The starting design is a 68-residue minibinder that lays two helices against its target, an RES domain-containing protein from Bacteroidota. All structures and binding outcomes described here are computed predictions, not measurements.

Target sequence: MIVYRLAAREYIEDLSGTGAKLFGGRWNPVGNACIYTSSHCSLALLEKFVHANHKENMQRIALLRLEIPDDDSLIFHTDTKLLKSSWAEDIAYTQWIGEQVLSDAAVIAFSVPSAIVPGERNYILNPRSKEFNKIKIASISDFETDFRLLSKLLT

Starting design: MSLDEERAATRKQHEPILKEIRDVLAAQGKIHEFFSIAIKFAALVEAGVPPEELTRRLEKILEEVRAR

Predicted structure:
């Protein structure tokens, strides 16, 4: 299956998960390396836009398509029905869940609901996985976004 | 202490027994079963199940997975 990530061109090939390790994310505490990807290119764009603080954060963006095994023995899918109703507002809660999953070397990815687009999923890749070499770069392309979207980042 | 803070404290209180369950299931090649247990445990915390009952349920699970 294909998953999508948008990042600065200079870092798009870096699959170490260092950025998430240094700063944390919704599903990973500081110290846990992982790579946030999305089930759809449009969701990846929305995720990048939400975290962009300045117009320059959206400059020189590349689109990464990763091929991951569509194998439920390697991907753990979170059942959305088991999450508390306000999970999107409780970072300590989602980080605790992610820590339980991403600390394991047998899992290549953690599938979670999107907080931005209900019904869509993000795939959090585990660079510590013994199976991580099964993840392949399918393509890297330059990404240009519509100027109207960039104007929403201006004060 | 807020409800969210109490729930976080309850999850932290049970991390040692969850680690024991994880280690047993990982050695059996059944790590996905552990993740399901952890998420279901978090759901019971959210439902307000008392910490003593959570402990008893996790101890039963640990006993069961060790017996395999």
């Amino acid at each position: 299956m294909i998953v999508y990530r948008l990042a600065a061109r200079e870092y798009i090939e870096d699959l170490s998960g260092t950025g998430a390790k240094l700063f944390g994310g919704r599903w990973n505490p500081v110290g846990n390396a992982c790579i946030y990807t999305s089930s759809h290119c449009s969701l990846a764009l929305l995720e990048k836009f939400v975290h962009a603080n300045h117009k320059e954060n959206m400059q020189r963006i590349a689109l990464l398509r990763l091929e991951i095994p569509d194998d439920d023995s390697l991907i753990f899918h979170t059942d959305t029905k088991l999450l508390k109703s306000s999970w999107a507002e409780d970072i300590a809660y989602t980080q605790w869940i992610g820590e339980q999953v991403l600390s394991d070397a047998a899992v290549i990815a953690f599938s979670v609901p999107s907080a931005i687009v209900p019904g869509e999923r993000n795939y959090i890749l585990n660079p510590r996985s013994k199976e991580f070499n099964k993840i392949k770069i399918a393509s890297i392309s330059d990404f240009e976004t519509d100027f109207r979207l960039l104007s929403k980042l201006l004060t | 202490m807020s409800l969210d803070e109490e729930r976080a404290a309850t999850r932290k209180q049970h991390e040692p027994i969850l680690k024991e369950i994880r280690d047993v299931l990982a050695a059996q090649g059944k790590i996905h079963e552990f993740f399901s247990i952890a998420i279901k445990f978090a759901a019971l915390v959210e439902a307000g199940v008392p910490p003593e009952e959570l402990t008893r349920r996790l101890e039963k699970i640990l006993e069961e997975v060790r017996a395999r």

Helix 2 of the binder makes most of the contact. Its H32 sits by the target's D72, S73 and F76, while its F35 and I39 cover a hydrophobic patch formed by target F76, L82, I97, V101 and V107. Further along, binder A38, F41 and A42 meet target W96, and binder E46 forms a salt bridge with target K84. From helix 1, R11, E15 and L18 also reach W96, and R22 pairs with target D104.

Each variant is one mutation of the parent, the best design at that point. Throughout, residues numbered up to 68 are the binder's, and those with higher numbers are the target's.

## Variant 1: A47→D

A47→D is predicted to boost binding. Neither alanine nor aspartate holds a steady contact with the target from this helix 2 position, so the contacts do not explain the gain. A longer-range electrostatic effect is possible. The variant becomes the parent.

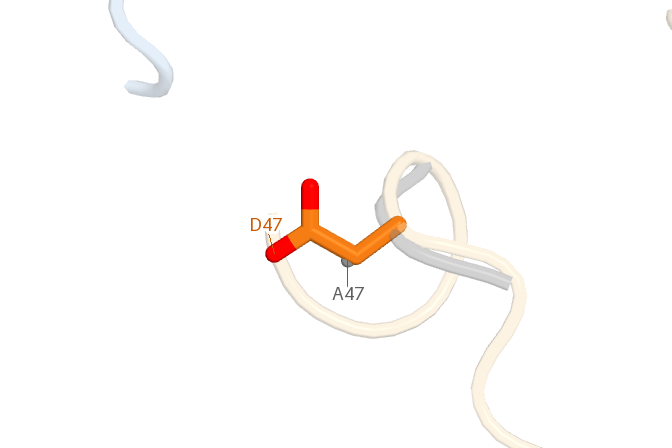
A47→D, with the old binder overlaid on the new pose, the old side chain gray and the new one orange; target residues, blue in other close-ups, are too distant to appear. In every panel, a dashed line is a polar contact in that particular model; the text goes by what most predictions agree on, which may be fewer bonds.

## Variant 2: F35→T

With F35→T, predicted affinity is far lower than the parent's. From helix 2, the phenylalanine ring spans the target's F76, Q100, V101, D104 and V107, whereas threonine reaches only F76 and V101. The small polar side chain probably leaves much of this patch uncovered, and a hydrogen bond gained between binder E15 and target W96 does not make up for it.

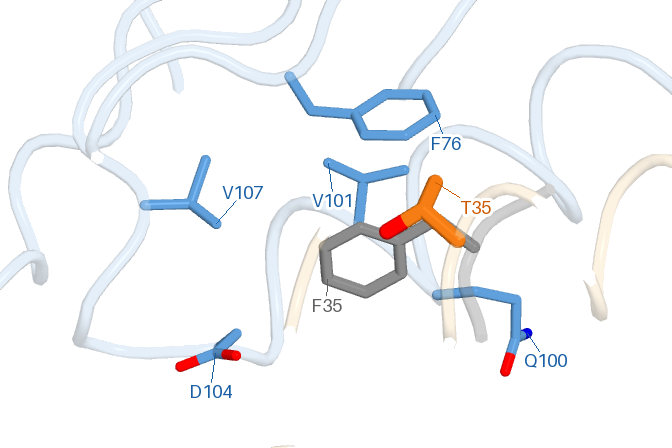
F35→T among target F76, Q100, V101, D104 and V107.

## Variant 3: I39→W

I39→W is inferior to the parent by the score. Isoleucine, in the middle of helix 2, rests against target F76, L82, L83 and I97. Tryptophan keeps these neighbours and adds T78 and V101. Touching more of the target need not mean fitting it better, and the rigid indole may be too bulky here.

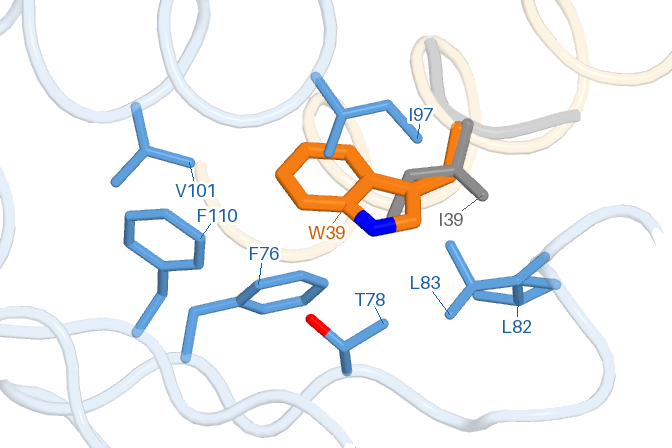
I39→W with target F76, T78, L82, L83, I97, V101 and F110.

## Variant 4: R11→Y

R11→Y leaves predicted affinity about where it was. Both side chains lean from helix 1 onto the target's W96, which suggests that an aromatic ring can stand in for arginine's long chain and flat guanidinium group. With nothing gained, the parent keeps R11.

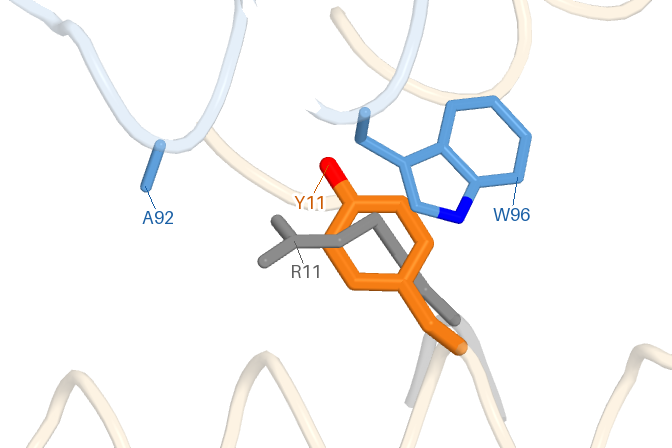
R11→Y beside target A92 and W96.

## Variant 5: S36→Y

The mutation S36→Y is predicted to be harmful. Serine, on helix 2, only grazes target F76 and L82. Tyrosine makes fuller contact with both, and binder E15 gains a hydrogen bond to target W96. These added contacts offer no explanation for the decline, though accommodating the ring may carry a cost. S36 stays.

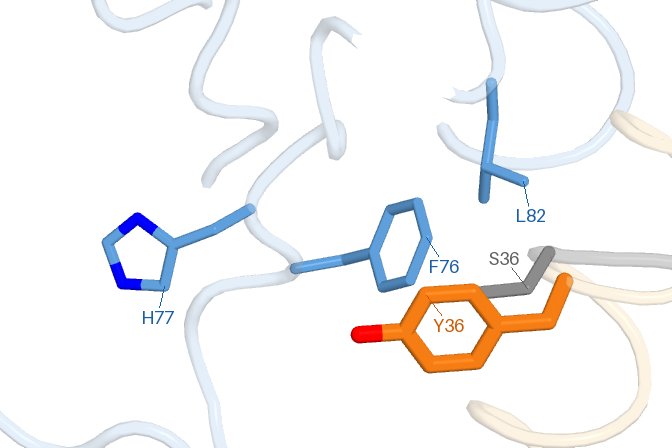
S36→Y next to target F76, H77 and L82.

## Variant 6: K40→F

K40→F is predicted to diminish binding sharply. The helix 2 lysine lies against the target's L82, which phenylalanine hardly reaches. Lysine's flexible hydrocarbon stem may follow this surface in a way that a rigid ring cannot. Elsewhere, binder E15 gains a hydrogen bond to target W96 but also approaches the like-charged E99.

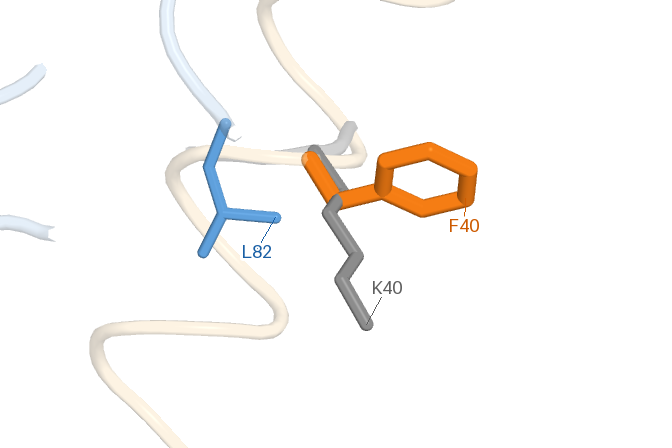
K40→F alongside target L82.

## Variant 7: H32→F

Predicted affinity is higher with H32→F. In the parent, this histidine near the start of helix 2 contacts target S73 and F76. Phenylalanine extends the contact to L74 and I75, following the target's chain from loop into strand. A nonpolar ring plausibly suits this largely hydrophobic stretch better than imidazole does. F32 joins D47 in the parent.

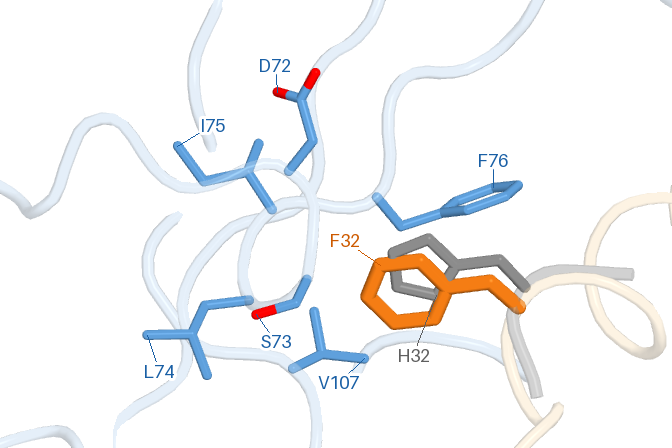
H32→F with target D72, S73, L74, I75, F76 and V107.

## Variant 8: E20→Q

E20→Q is predicted to be harmless, though no help. Neither residue has a lasting contact with the target from this spot on helix 1, consistent with the charge mattering little. The mutation is not carried forward.

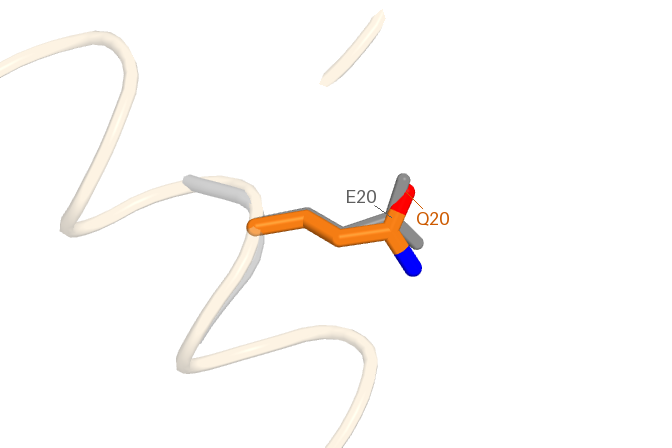
E20→Q, with no target residue near enough to show.

## Variant 9: R22→L

R22→L is far inferior by the score. Arginine reaches from helix 1 to form a salt bridge with target D104 and a hydrogen bond to the backbone of Q100. Leucine, shorter and uncharged, can make neither and loses steady contact altogether. Losing this polar anchor probably accounts for the drop, even though binder I31 now touches D104.

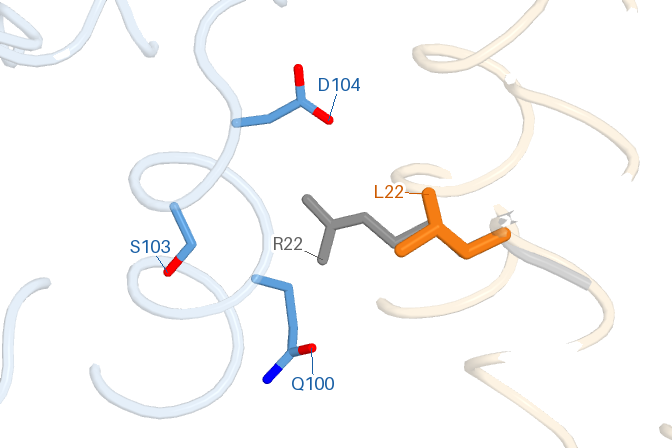
R22→L near target Q100, S103 and D104.

## Variant 10: A38→W

A38→W is predicted to be very harmful. The alanine's methyl group, on helix 2, sits against target W96. Tryptophan touches I97 and Q100 as well, but binder L18 loses its own contact with W96. The large ring seems to act as a wedge where the two proteins otherwise approach closely.

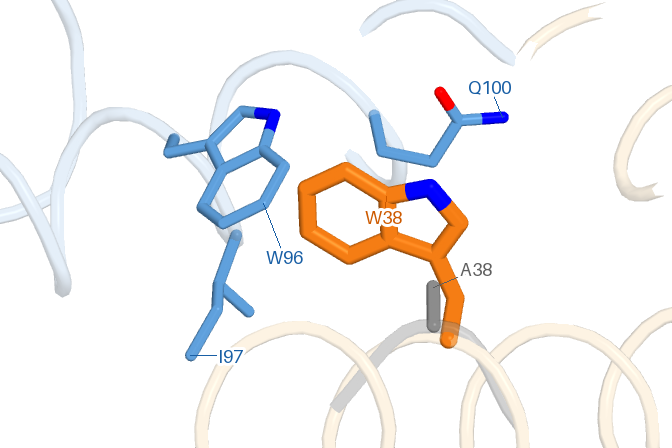
A38→W against target W96, I97 and Q100.

## Variant 11: A42→Y

Predicted affinity is much lower for A42→Y. One turn further along helix 2, tyrosine meets the same target residues as alanine, Y93 and W96. The differences appear on helix 1, where R11 and L18 both lose W96 and R7 moves away from target K84. The extra bulk likely pushes that helix off the target.

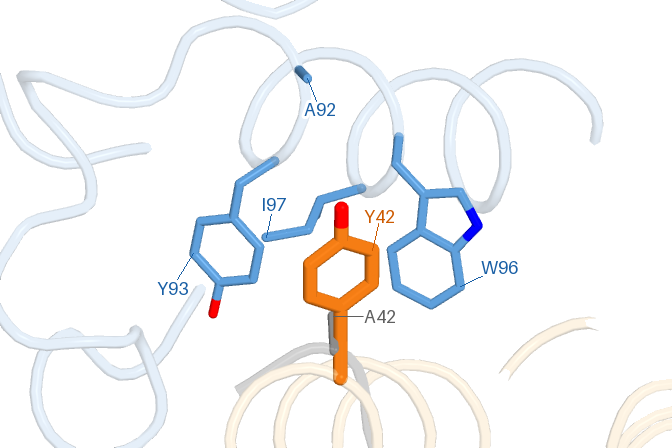
A42→Y with target A92, Y93, W96 and I97.

## Variant 12: F32→I

F32→I is predicted to diminish binding greatly. Isoleucine keeps target F76 and picks up V107, but gives up S73, L74 and I75. Contacts gained elsewhere, including binder E15 with target W96 and binder I31 with target D104, do not compensate. Taken with the histidine result, this suggests that the position needs a ring's reach and flat shape as well as hydrophobicity.

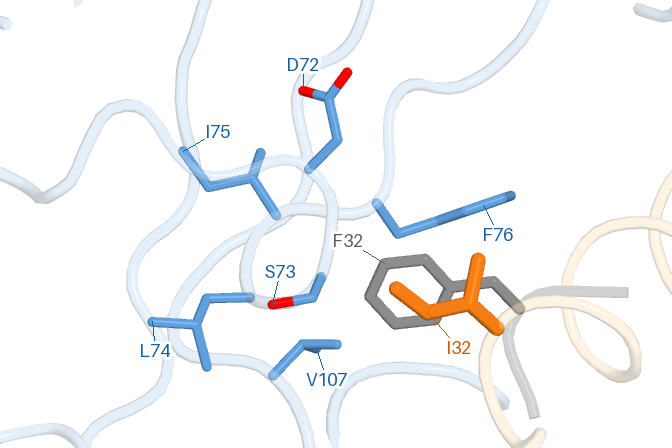
F32→I beside target D72, S73, L74, I75, F76 and V107.

## Variant 13: A43→R

A43→R is predicted to be helpful. Alanine, on helix 2, only brushes target L82, K84 and Y93. Arginine is long enough to lie along L83 and donate a hydrogen bond to the backbone of K81, which probably underlies the gain. Binder A38 also picks up a contact with target Q100. The parent now carries F32, R43 and D47.

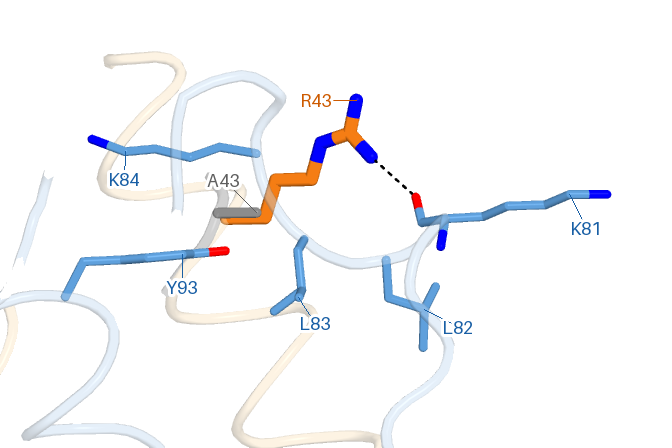
A43→R with target K81, L82, L83, K84 and Y93.

## Variant 14: E46→K

The charge reversal E46→K gives lower predicted affinity. Glutamate, late in helix 2, pairs with target K84 while sitting near the like-charged D90. Lysine keeps the packing against K84 and Y93 but pairs with D90 instead. Binder R7 also bridges to D90 and binder D47 to K84, while A38 loses target Q100. The new charge pairings look favorable, so the contacts do not readily explain the result.

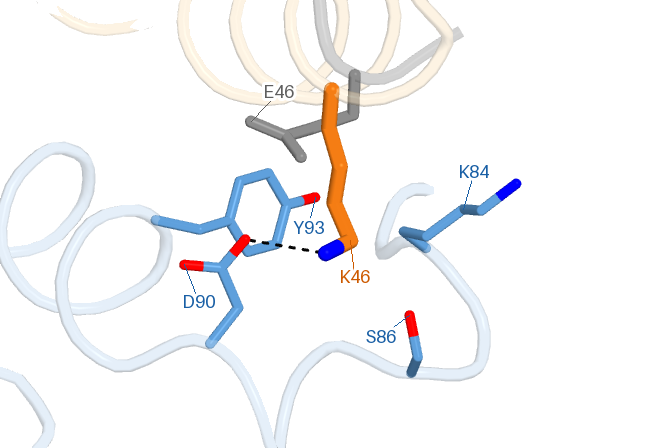
E46→K among target K84, S86, D90 and Y93.

## Variant 15: I39→K

By the score, I39→K is far inferior to the parent. Isoleucine nestles among target F76, L82 and I97. The lysine variant cannot be placed reliably on the target, so its contacts are unknown. The likely problem is the cost of burying a charge in this hydrophobic patch.

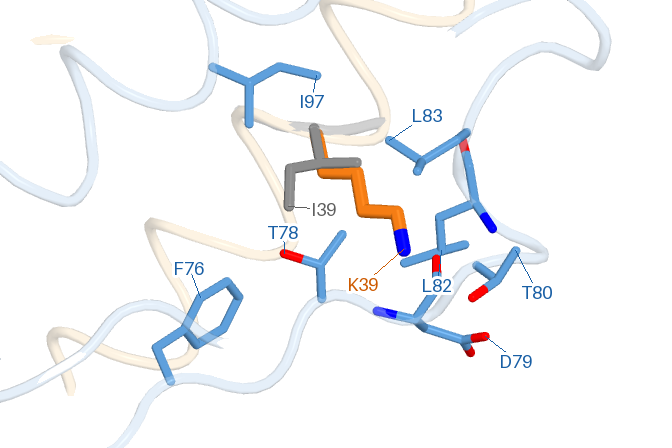
I39→K overlaid on the parent's pose, with target F76, T78, D79, T80, L82, L83 and I97.

## Variant 16: R43→P

R43→P is predicted to be severely harmful. Proline touches target K84 and Y93, but the hydrogen bond to the K81 backbone and the contact with L83 are gone. Proline also lacks the amide hydrogen that helical hydrogen bonding requires, so it may distort helix 2 as well.

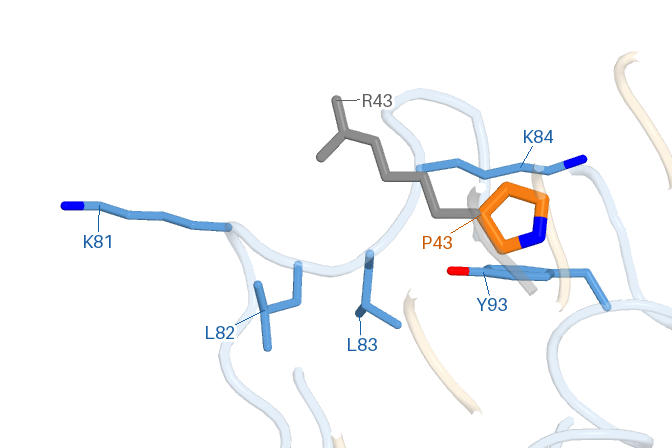
R43→P near target K81, L82, L83, K84 and Y93.

## Variant 17: E46→L

E46→L is about level with the parent by the score. Leucine preserves the packing against target K84 and Y93, shedding both the salt bridge to K84 and the repulsion from D90. Binder D47 takes over the pairing with K84, binder R7 moves away from that lysine, and A38 loses target Q100. These changes may roughly cancel. E46 is retained.

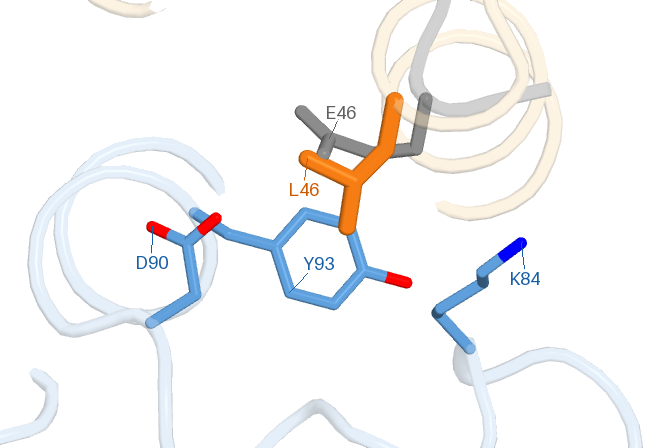
E46→L beside target K84, D90 and Y93.

## Variant 18: R11→Y

Made again, now in a parent carrying F32 and R43, R11→Y is predicted to leave binding essentially unchanged. Tyrosine once more replaces arginine against target W96. Binder R7 gains a salt bridge with target D90 and A38 loses target Q100, with no evident net effect. The parent stands.

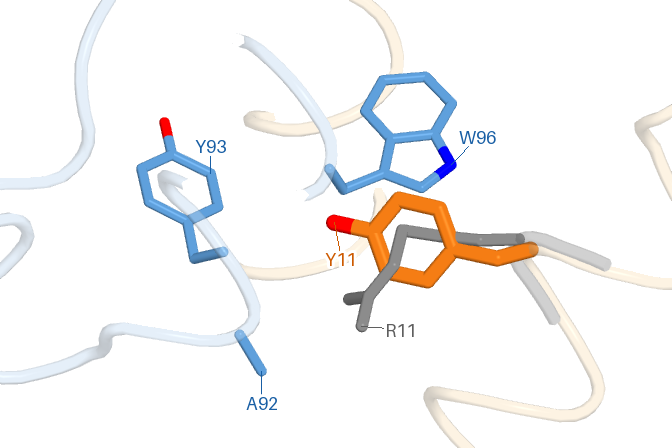
R11→Y with target A92, Y93 and W96.

## The final design

The best design combines H32→F, A43→R and A47→D. It is far superior to the starting design by the score, and its interface is predicted with confidence.

Final sequence: MSLDEERAATRKQHEPILKEIRDVLAAQGKIFEFFSIAIKFARLVEDGVPPEELTRRLEKILEEVRAR

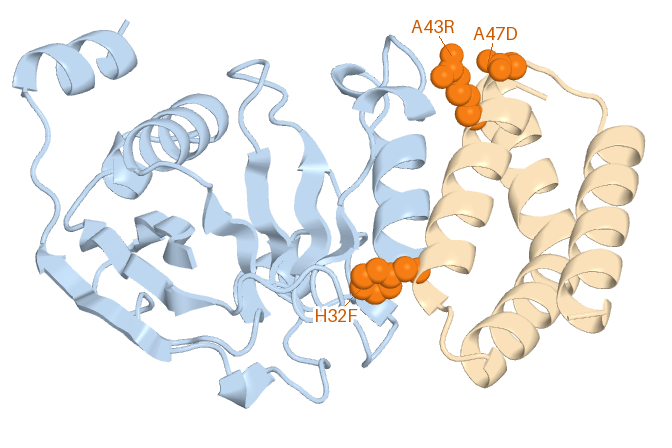
The whole final complex, with the target pale blue, the binder pale orange, and the mutated side chains F32, R43 and D47 as orange spheres.

## What this target wants from a binder

The predictions favor a helix that covers the hydrophobic surface around target F76 with well-fitted nonpolar side chains. Phenylalanine is the best of the residues tried at binder positions 32 and 35, and isoleucine at 39, where extra bulk is unfavorable and a positive charge much more so. Binder positions 38 and 42, close against the target helix bearing Y93 and W96, appear to need small residues such as alanine. Large rings there coincide with helix 1 losing contact with W96.

Around this core, the predictions favor long polar side chains: binder R22 reaching target D104, R43 reaching the K81 backbone, and K40 lying against L82. Aspartate is preferred to alanine at binder position 47, for reasons that remain unclear. There is some freedom at binder position 11 (arginine or tyrosine), 20 (glutamate or glutamine) and 46 (glutamate or leucine, though lysine fares worse).

The changes to avoid, on these predictions, are aromatic residues at 36, 38, 40 or 42 like those tried, removal of the rings at 32 or 35, loss of the R22 anchor, and proline at 43 within the main interface helix. Added contact alone is a poor guide, since several larger side chains touch more of the target yet lower predicted affinity.